A binder for this site has to cover nonpolar side chains on a helix and neighbouring strands, satisfy the backbone of an exposed strand edge, and accommodate the charged residues around them. The target is a surface antigen domain-containing protein from Roseobacteraceae, possibly a single domain of it.

Target sequence: MRAKILLSAALLALPLMGSGEAQARSLGKILYDSGLSQSDLSAMEKAGSQLVEPLGQTGDARRWSNPASRSKGAVTLGRIDGNCAELVHRVSTVKRPEPATFRTWRCRTADGGWRVSPGPE

Starting minibinder, 67 residues: MIRRVVRFPNGAYIKVVADEDTDYIYVLYKDEDGDIHIYEYDASEPEGERRAEAKAEKLIREERRKQ

Predicted complex (target, then binder):
């Protein structure tokens, strides 16, 4: 009886790891051909979170740089529409030195957090 | 997996991309200024896939009117 419980506990660990890694990898594919590394994506996400946790004002910005990749960027808090906030990313990499602009939305969830979202309609 | 791509002569495009590793569907819209708008939908939600497709159709219609 107790051996079955140990197998069940091992299976529960896998879902937690896949969620974070899968999201970061997917964003890299979506920003395809930008030359962003995984640590670049983490820096971008961290900078974006600083603008919405807590929610700032339109025009607020955070910069990031990554000496290992020589990538850099800035994220600016754009439109705020109800429970949703636009994040405007400008990003430069060695592969793509001309800054590229990406626009994403984050919306407040019921538990008080902020998630990447389709935005307002 | 890319499900749909519509490209325009001015360089704009709309893409619908289903993530191979998660339940997310992305609608990517590159506008004529070169900005890439990213709209994320959760296909595990009841309306998620349909909302992603509806968003793409709306963007395609609006971009066609500009041509």
């Amino acid at each position: 009886m107790r051996a079955k419980i140990l197998l069940s506990a091992a299976l529960l660990a896998l879902p937690l790891m896949g969620s974070g890694e899968a999201q970061a990898r997917s964003l890299g594919k979506i920003l395809y051909d930008s030359g962003l590394s995984q640590s670049d994506l983490s820096a971008m996400e961290k900078a974006g979170s600083q603008l919405v946790e807590p929610l700032g004002q339109t025009g607020d910005a955070r910069r990031w740089s990554n000496p290992a990749s020589r990538s850099k960027g800035a994220v600016t808090l754009g439109r705020i529409d109800g429970n949703c906030a636009e994040l405007v990313h400008r990003v430069s990499t060695v592969k793509r030195p001309e800054p590229a602009t990406f626009r994403t939305w984050r919306c407040r969830t019921a538990d008080g957090g902020w998630r990447v979202s389709p935005g307002p309609e | 997996m890319i499900r749909r791509v519509v490209r325009f002569p001015n360089g704009a495009y709309i893409k619908v991309v289903a993530d191979e590793d998660t339940d997310y569907i992305y609608v990517l819209y590159k506008d004529e200024d070169g900005d890439i708008h990213i709209y994320e939908y959760d296909a595990s939600e009841p309306e998620g896939e349909r909302r992603a497709e509806a968003k793409a159709e709306k963007l395609i219609r609006e971009e066609r009117r500009k041509q």

Nothing here is measured in an experiment: all structures and binding effects are computational predictions. A script chooses the substitutions, and each variant is built on and compared with the reference, the best design so far. Target residues are labelled as such, and all others belong to the binder.

At the start, the binder's fourth strand pairs with the backbone of target T101 and R103, while its second and third strands meet the helix carrying target S26 and I30.

## Variant 1

Q: What do D21E, E40D and Y41D do together? D21 grazes target A22, E40 rests against target V116, and Y41 covers target P118.

A: The variant ranks lower and is dropped. E21 forms a salt bridge with target K29 and D40 still meets target V116, but D41 hardly reaches target P118. Losing an aromatic ring against proline is a plausible cost, though it is not tested separately.

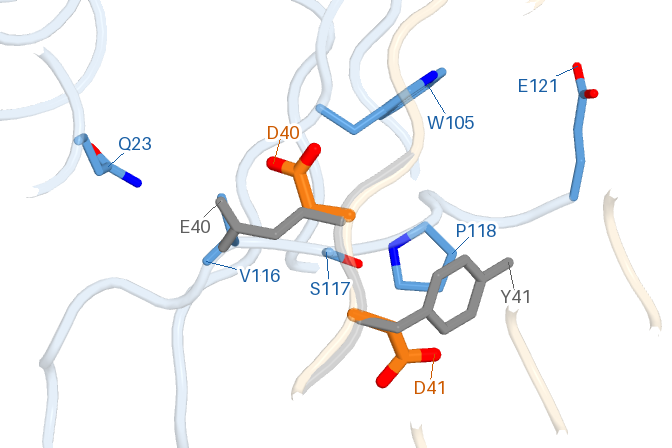
E40D and Y41D near target V116 and P118, with old side chains gray, new ones orange and target residues blue. These views use one predicted model apiece and draw its polar contacts as dashes; some don't hold up in repeat predictions, and the text doesn't count them.

## Variant 2

Q: E40 lies against target V116. What happens with E40M alone?

A: Predicted affinity is higher, and this becomes the reference. M40 contacts target Q23 and V116. The pose shifts, giving D19 a salt bridge to target K29 and Y26 a hydrogen bond to target S26. Methionine probably suits the nonpolar valine better than a carboxylate does.

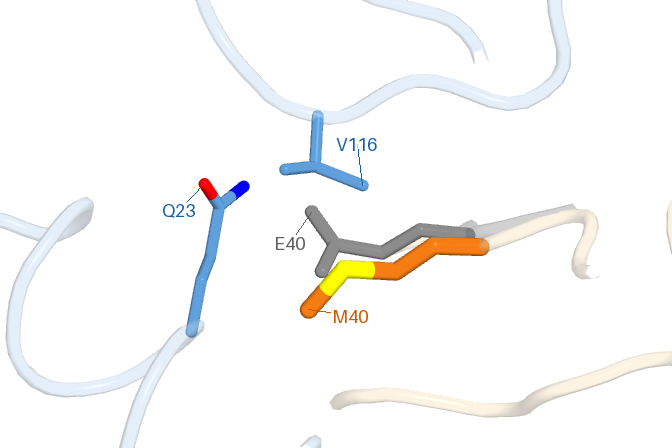
E40M beside target Q23 and V116.

## Variant 3

Q: M40 touches target Q23 and V116. How does M40L compare?

A: The two rank about level, and M40 stays. Leucine reaches the same partners, suggesting that either sizeable nonpolar side chain can serve.

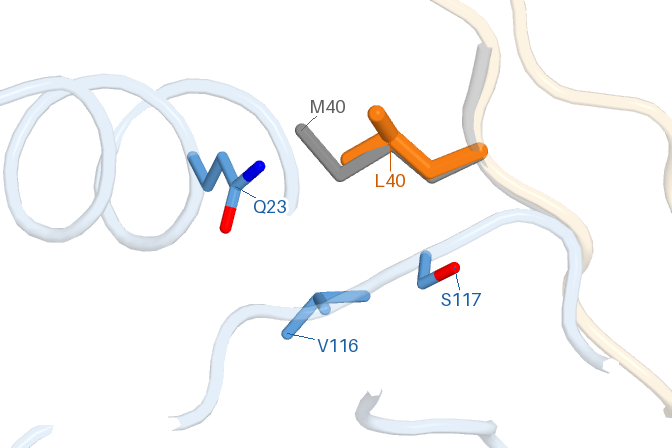
M40L with target Q23, V116 and S117.

## Variant 4

Q: What follows from V17Y, Y24R and L28A? V17 and L28 contact target I30, while Y24 lies against target A22 and Q23.

A: The variant comes out far behind in the prediction and is discarded. Y17 meets target K29 and I30, but R24 and A28 scarcely reach the helix. I38 also loses target F102, and M40 loses target Q23. Looser packing may be responsible, but no single substitution can be blamed.

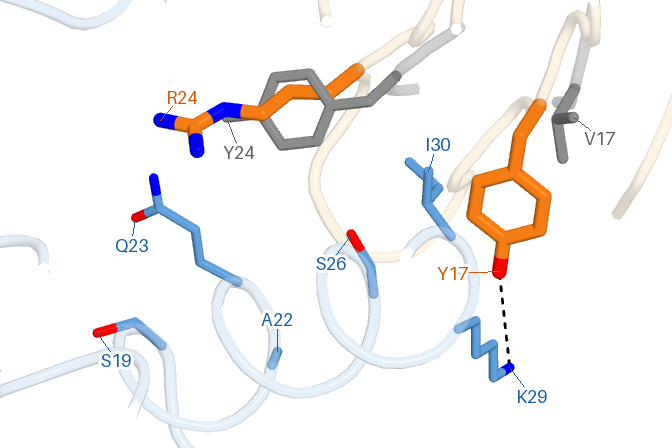
Y24R and V17Y near target A22, Q23, K29 and I30.

## Variant 5

Q: How do T22N, Y26N and I36L fare? T22 brushes target S26. Y26 hydrogen-bonds to target S26 and the backbone of target L27, and contacts target I30. I36 pairs with the target strand and touches target F102.

A: This variant ranks higher, and all three substitutions carry forward. N22 touches target A22 and hydrogen-bonds to target R25. N26 retains target S26 and I30, and L36 preserves the old contacts. Target I30 gains I38 as a neighbour and loses V17. The added loop hydrogen bond and the repacking may both contribute.

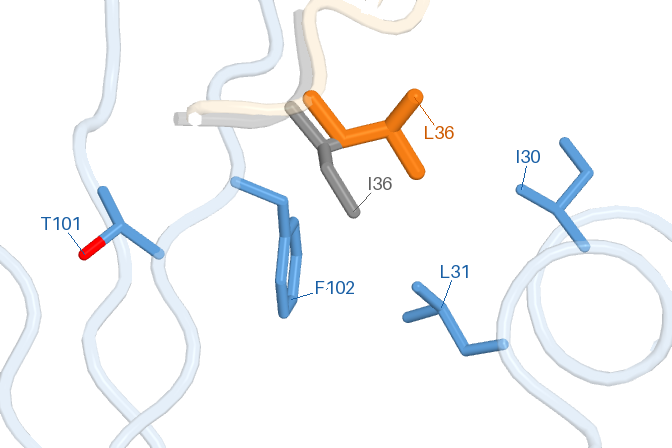
I36L near target I30, L31, T101 and F102.

## Variant 6

Q: What is the effect of D21E, H37Y and E47N? D21 now forms a salt bridge with target K29, H37 leans on target R103, and E47 has no lasting target contact.

A: The variant is expected to be a weaker binder, so the reference stands. The substituted positions keep their contacts, yet D35 loses its packing with target T101 and L36 loses its backbone hydrogen bond there. This end of the strand pairing may loosen, though the contacts do not show why.

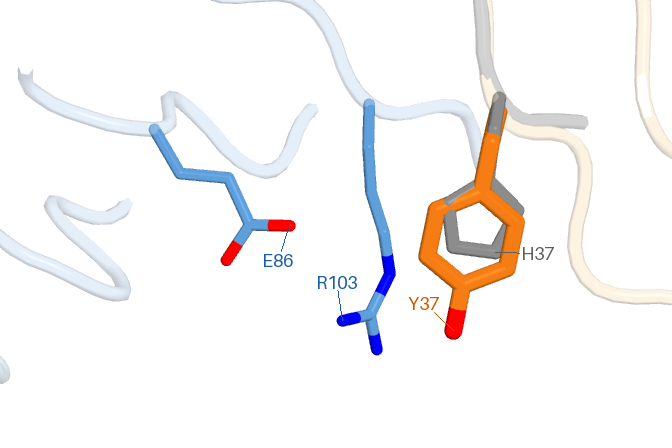
H37Y with target E86 and R103.

## Variant 7

Q: What if D21E comes with D35V and G48A? D21 pairs with target K29. D35 touches target T101 and forms a salt bridge with target R103, while G48 has no regular target partner.

A: The combination comes out ahead in the prediction and becomes the reference. E21 keeps its salt bridge. V35 lies against target T101 and R103 without the charge pair, and H37 draws away from that arginine. A48 makes no steady contact. Valine favors strands and alanine favors helices, so a better-supported binder fold is one possible reason.

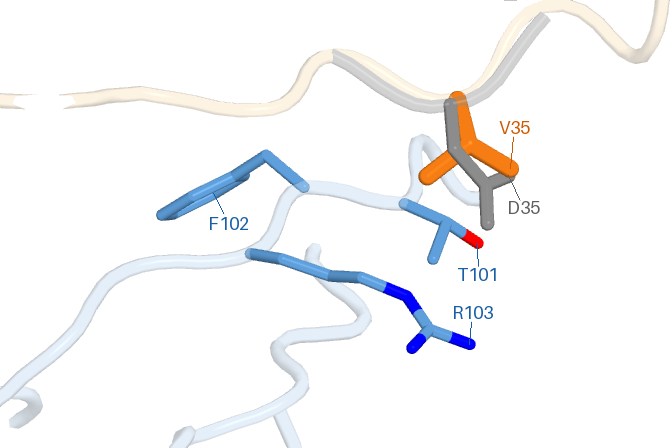
D35V beside target T101, F102 and R103.

## Variant 8

Q: I14, D31 and E53 have no steady contact with the target. What do I14V, D31R and E53L change?

A: Predicted affinity is about the same, and none is kept. The new side chains also stay off the interface, which may explain the tolerance, although I38 and M40 lose contact with target L27.

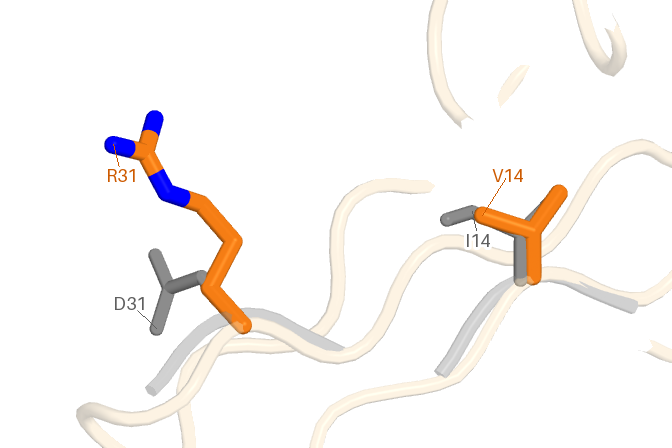
I14V and D31R, with no target residue close enough to draw.

## Variant 9

Q: How does the design respond to N22D, N26T and I38W? N22 and N26 hydrogen-bond to target R25 and S26, respectively. I38 sits among target L27, I30, F102 and T104.

A: It ranks much lower, and the reference is retained. Both hydrogen bonds disappear. W38 keeps the backbone pairing but exchanges target L27 and I30 for target L31 and S34. The pose shifts, and D19 loses its hydrogen bond to target S26. Tryptophan may be too bulky here, though the other substitutions could share the cost.

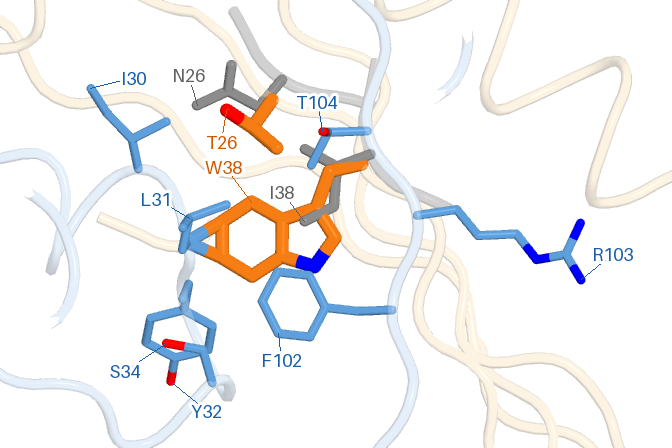
I38W and N26T near target I30, L31, S34, F102 and T104.

## Variant 10

Q: V5, on the first strand, has no persistent target contact. What does V5L do?

A: The ranking is essentially unchanged, and V5 remains. Leucine finds no target partner either, as might be expected of a conservative change outside the interface.

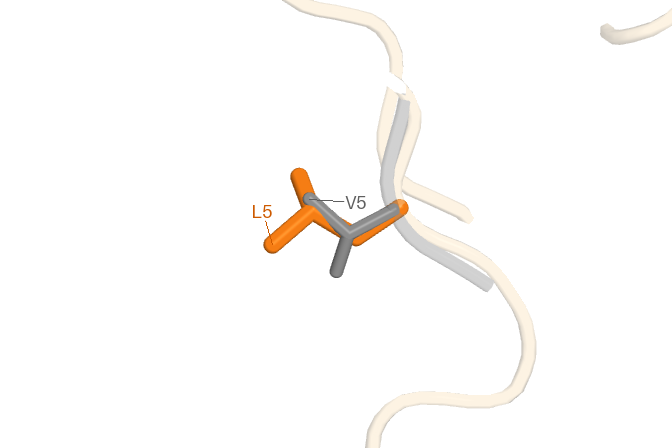
V5L, with no target residue within drawing range.

## Variant 11

Q: What comes of M40G, Y41W and R51K? M40 now contacts target S26, L27 and V116, Y41 covers target P118, and R51 forms a salt bridge with target E121.

A: Predicted affinity is far lower, and the variant is set aside. G40 only skims target S117 and P118, W41 stays on the proline, and K51 loses the salt bridge. Removing the side chain at position 40 probably leaves nonpolar surface uncovered, although its share of the loss is unknown.

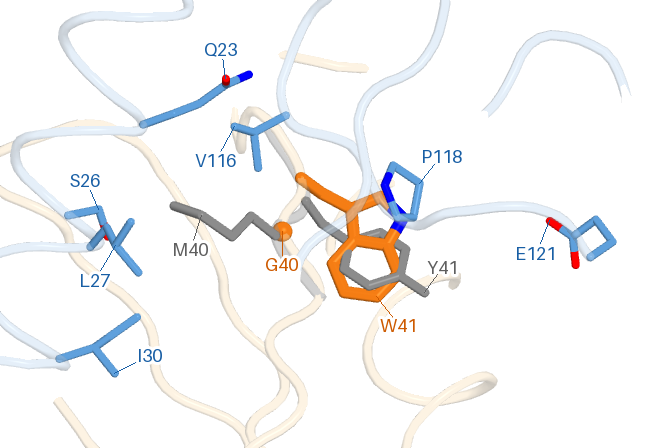
M40G and Y41W near target S26, L27, V116 and P118.

## Variant 12

Q: Where do N22D, L36I and I38E place the design? N22 hydrogen-bonds to target R25, L36 pairs with the target strand, and I38 contacts target L27, I30, F102 and T104.

A: It falls far behind in the prediction, so nothing carries forward. Backbone pairing survives at I36 and E38, but E38 loses target L27 and F102. D22 leaves target R25 and forms a salt bridge with target K29, while E21 loses its own. Placing a carboxylate among nonpolar side chains is a likely penalty.

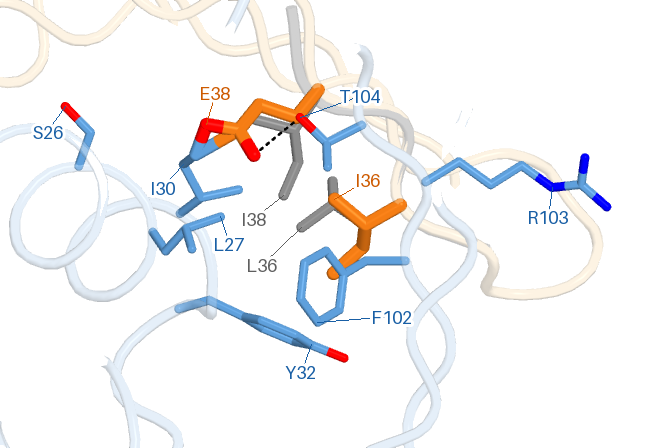
I38E and L36I with target L27, I30, F102 and T104.

## Variant 13

Q: What happens with L36K, Y41W and R51Y? L36 makes backbone hydrogen bonds to target T101 and R103, Y41 meets target P118, and R51 pairs with target E121.

A: This is expected to be a much weaker binder and is not kept. The pose shifts and all those contacts vanish, leaving W41 just brushing target G28. I38 also loses target I30 and F102. A lysine near the nonpolar patch may disturb the strand pairing, but the three effects cannot be separated.

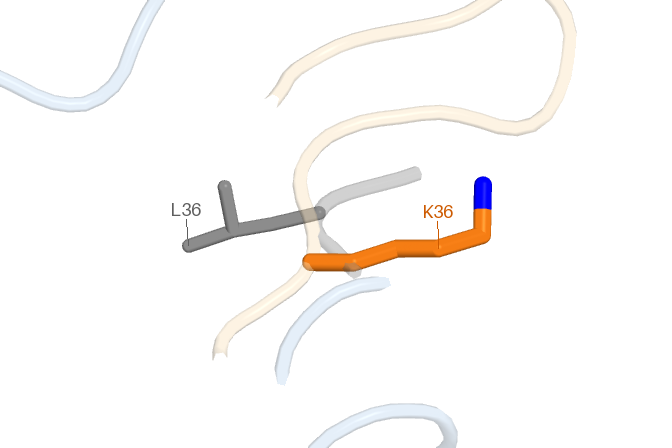
L36K with the old binder laid onto the new pose and no target residue near enough to draw.

## Variant 14

Q: What about L36F, Y41W and R51I? Again, the old residues meet the target strand, target P118 and target E121, respectively.

A: The variant ranks far lower, and the reference holds. F36 keeps the backbone pairing and touches target F102, and W41 stays on target P118. However, I51 cannot form the salt bridge, and Y39 loses target W105. Every variant with Y41W ranks far lower, which makes its bulk suspect, but each also replaces R51 and another interface residue.

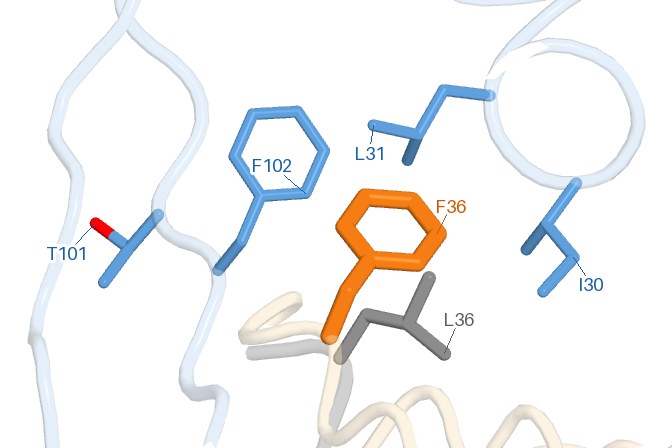
L36F near target I30, L31, T101 and F102.

## Variant 15

Q: H37 now only grazes target R103. What does H37Y do by itself?

A: It comes out about even in the prediction, and H37 stays. Tyrosine makes fuller contact with the arginine, apparently to little benefit. H37Y alone may therefore not explain variant 6, although the reference has changed since then.

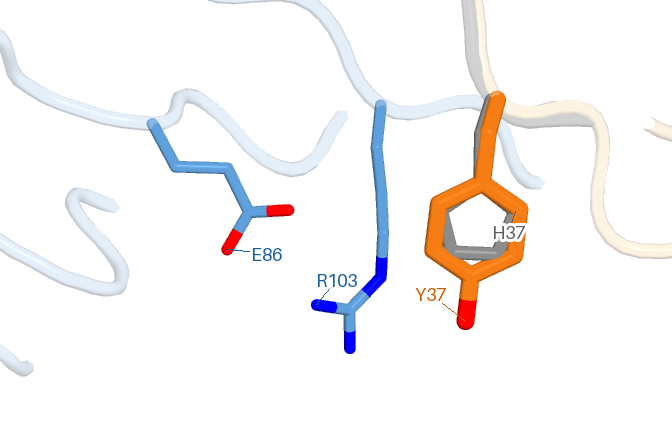
H37Y beside target R103 and E86.

## Variant 16

Q: How do L28A, Y39H and R51K compare with the reference? L28 touches target I30, Y39 lies against target W105 and P118, and R51 pairs with target E121.

A: Predicted affinity is similar, and the reference is unchanged. A28 barely reaches its partner and K51 loses the salt bridge. H39 leaves target W105 but adds a hydrogen bond to the backbone of target P118, while D19 and L36 gain packing. Either the lost contacts matter little or the gains offset them.

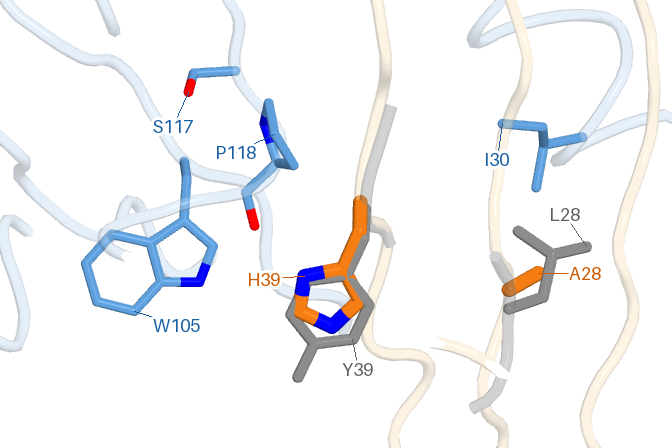
Y39H and L28A with target I30, W105 and P118.

## Variant 17

Q: Y24 rests against target A22, Q23 and S26. What is the effect of Y24F?

A: The variant ranks about the same, so Y24 remains. F24 keeps those partners and adds target V116, while I38 and M40 lose some helix contact. The ring seems sufficient without its hydroxyl.

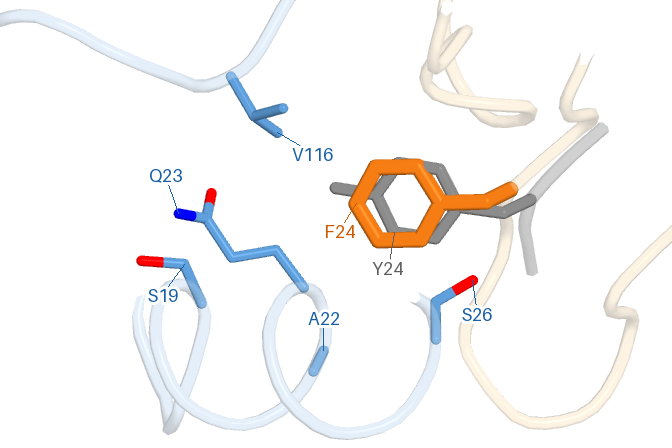
Y24F near target A22, Q23, S26 and V116.

## Variant 18

Q: What do D19A, L36S and M40V produce? D19 hydrogen-bonds to target S26 and forms a salt bridge with target K29. L36 pairs with the target strand, and M40 contacts target S26, L27 and V116.

A: The result is expected to be a far weaker binder and is dropped. A19 loses both polar interactions, and N22 loses target A22 and R25. S36 keeps the pairing. V40 retains target V116 and gains a backbone hydrogen bond with target S117, but no longer reaches the helix. Reduced contact along that helix is a plausible cause.

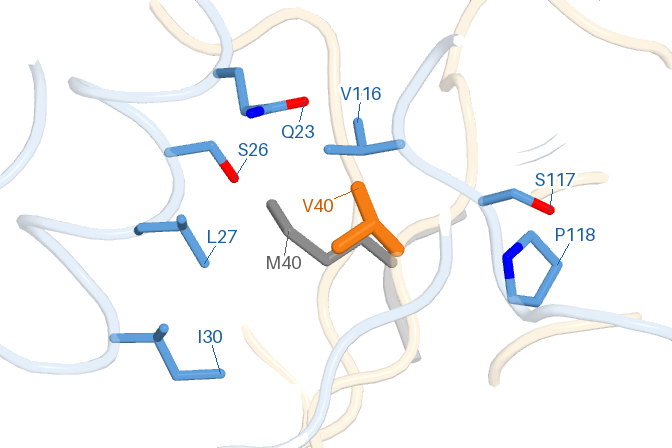
M40V near target S26, L27, V116 and S117.

## What the predictions favor

The best design is variant 7, which carries D21E, T22N, Y26N, D35V, I36L, E40M and G48A. It ranks far higher than the start, and its interface is predicted with confidence.

Final sequence: MIRRVVRFPNGAYIKVVADEENDYINVLYKDEDGVLHIYMYDASEPEAERRAEAKAEKLIREERRKQ

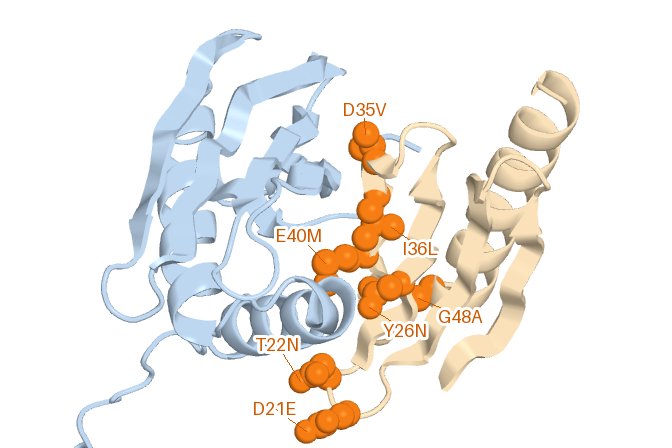
The final complex, with the target pale blue, the binder pale orange and side chains that differ from the start as orange spheres.

The predictions favor a binder strand that pairs with target T101 and R103 through the backbone of positions 36 and 38, with medium-sized nonpolar side chains along it. I38 fits among target L27, I30, F102 and T104. Position 40 gives the clearest lesson because it is tested alone: beside target V116, methionine ranks above glutamate, and leucine does about as well as methionine.

Along the target helix, the favored design offers polar partners: D19 and E21 for target K29, N22 for target R25, and D19 and N26 for target S26. Either tyrosine or phenylalanine serves at position 24, and Y39 and Y41 cover target P118. The salt bridges from positions 35 and 51 appear dispensable in some combinations, and variants that change only positions outside the interface bring no predicted gain.

The warnings come from combined substitutions and are less certain. The predictions disfavor variants with tryptophan or glutamate at position 38, with glycine, valine or aspartate at 40, with aspartate or tryptophan at 41, or with lysine at 36, as well as those that remove the ring at 24 or the carboxylate at 19.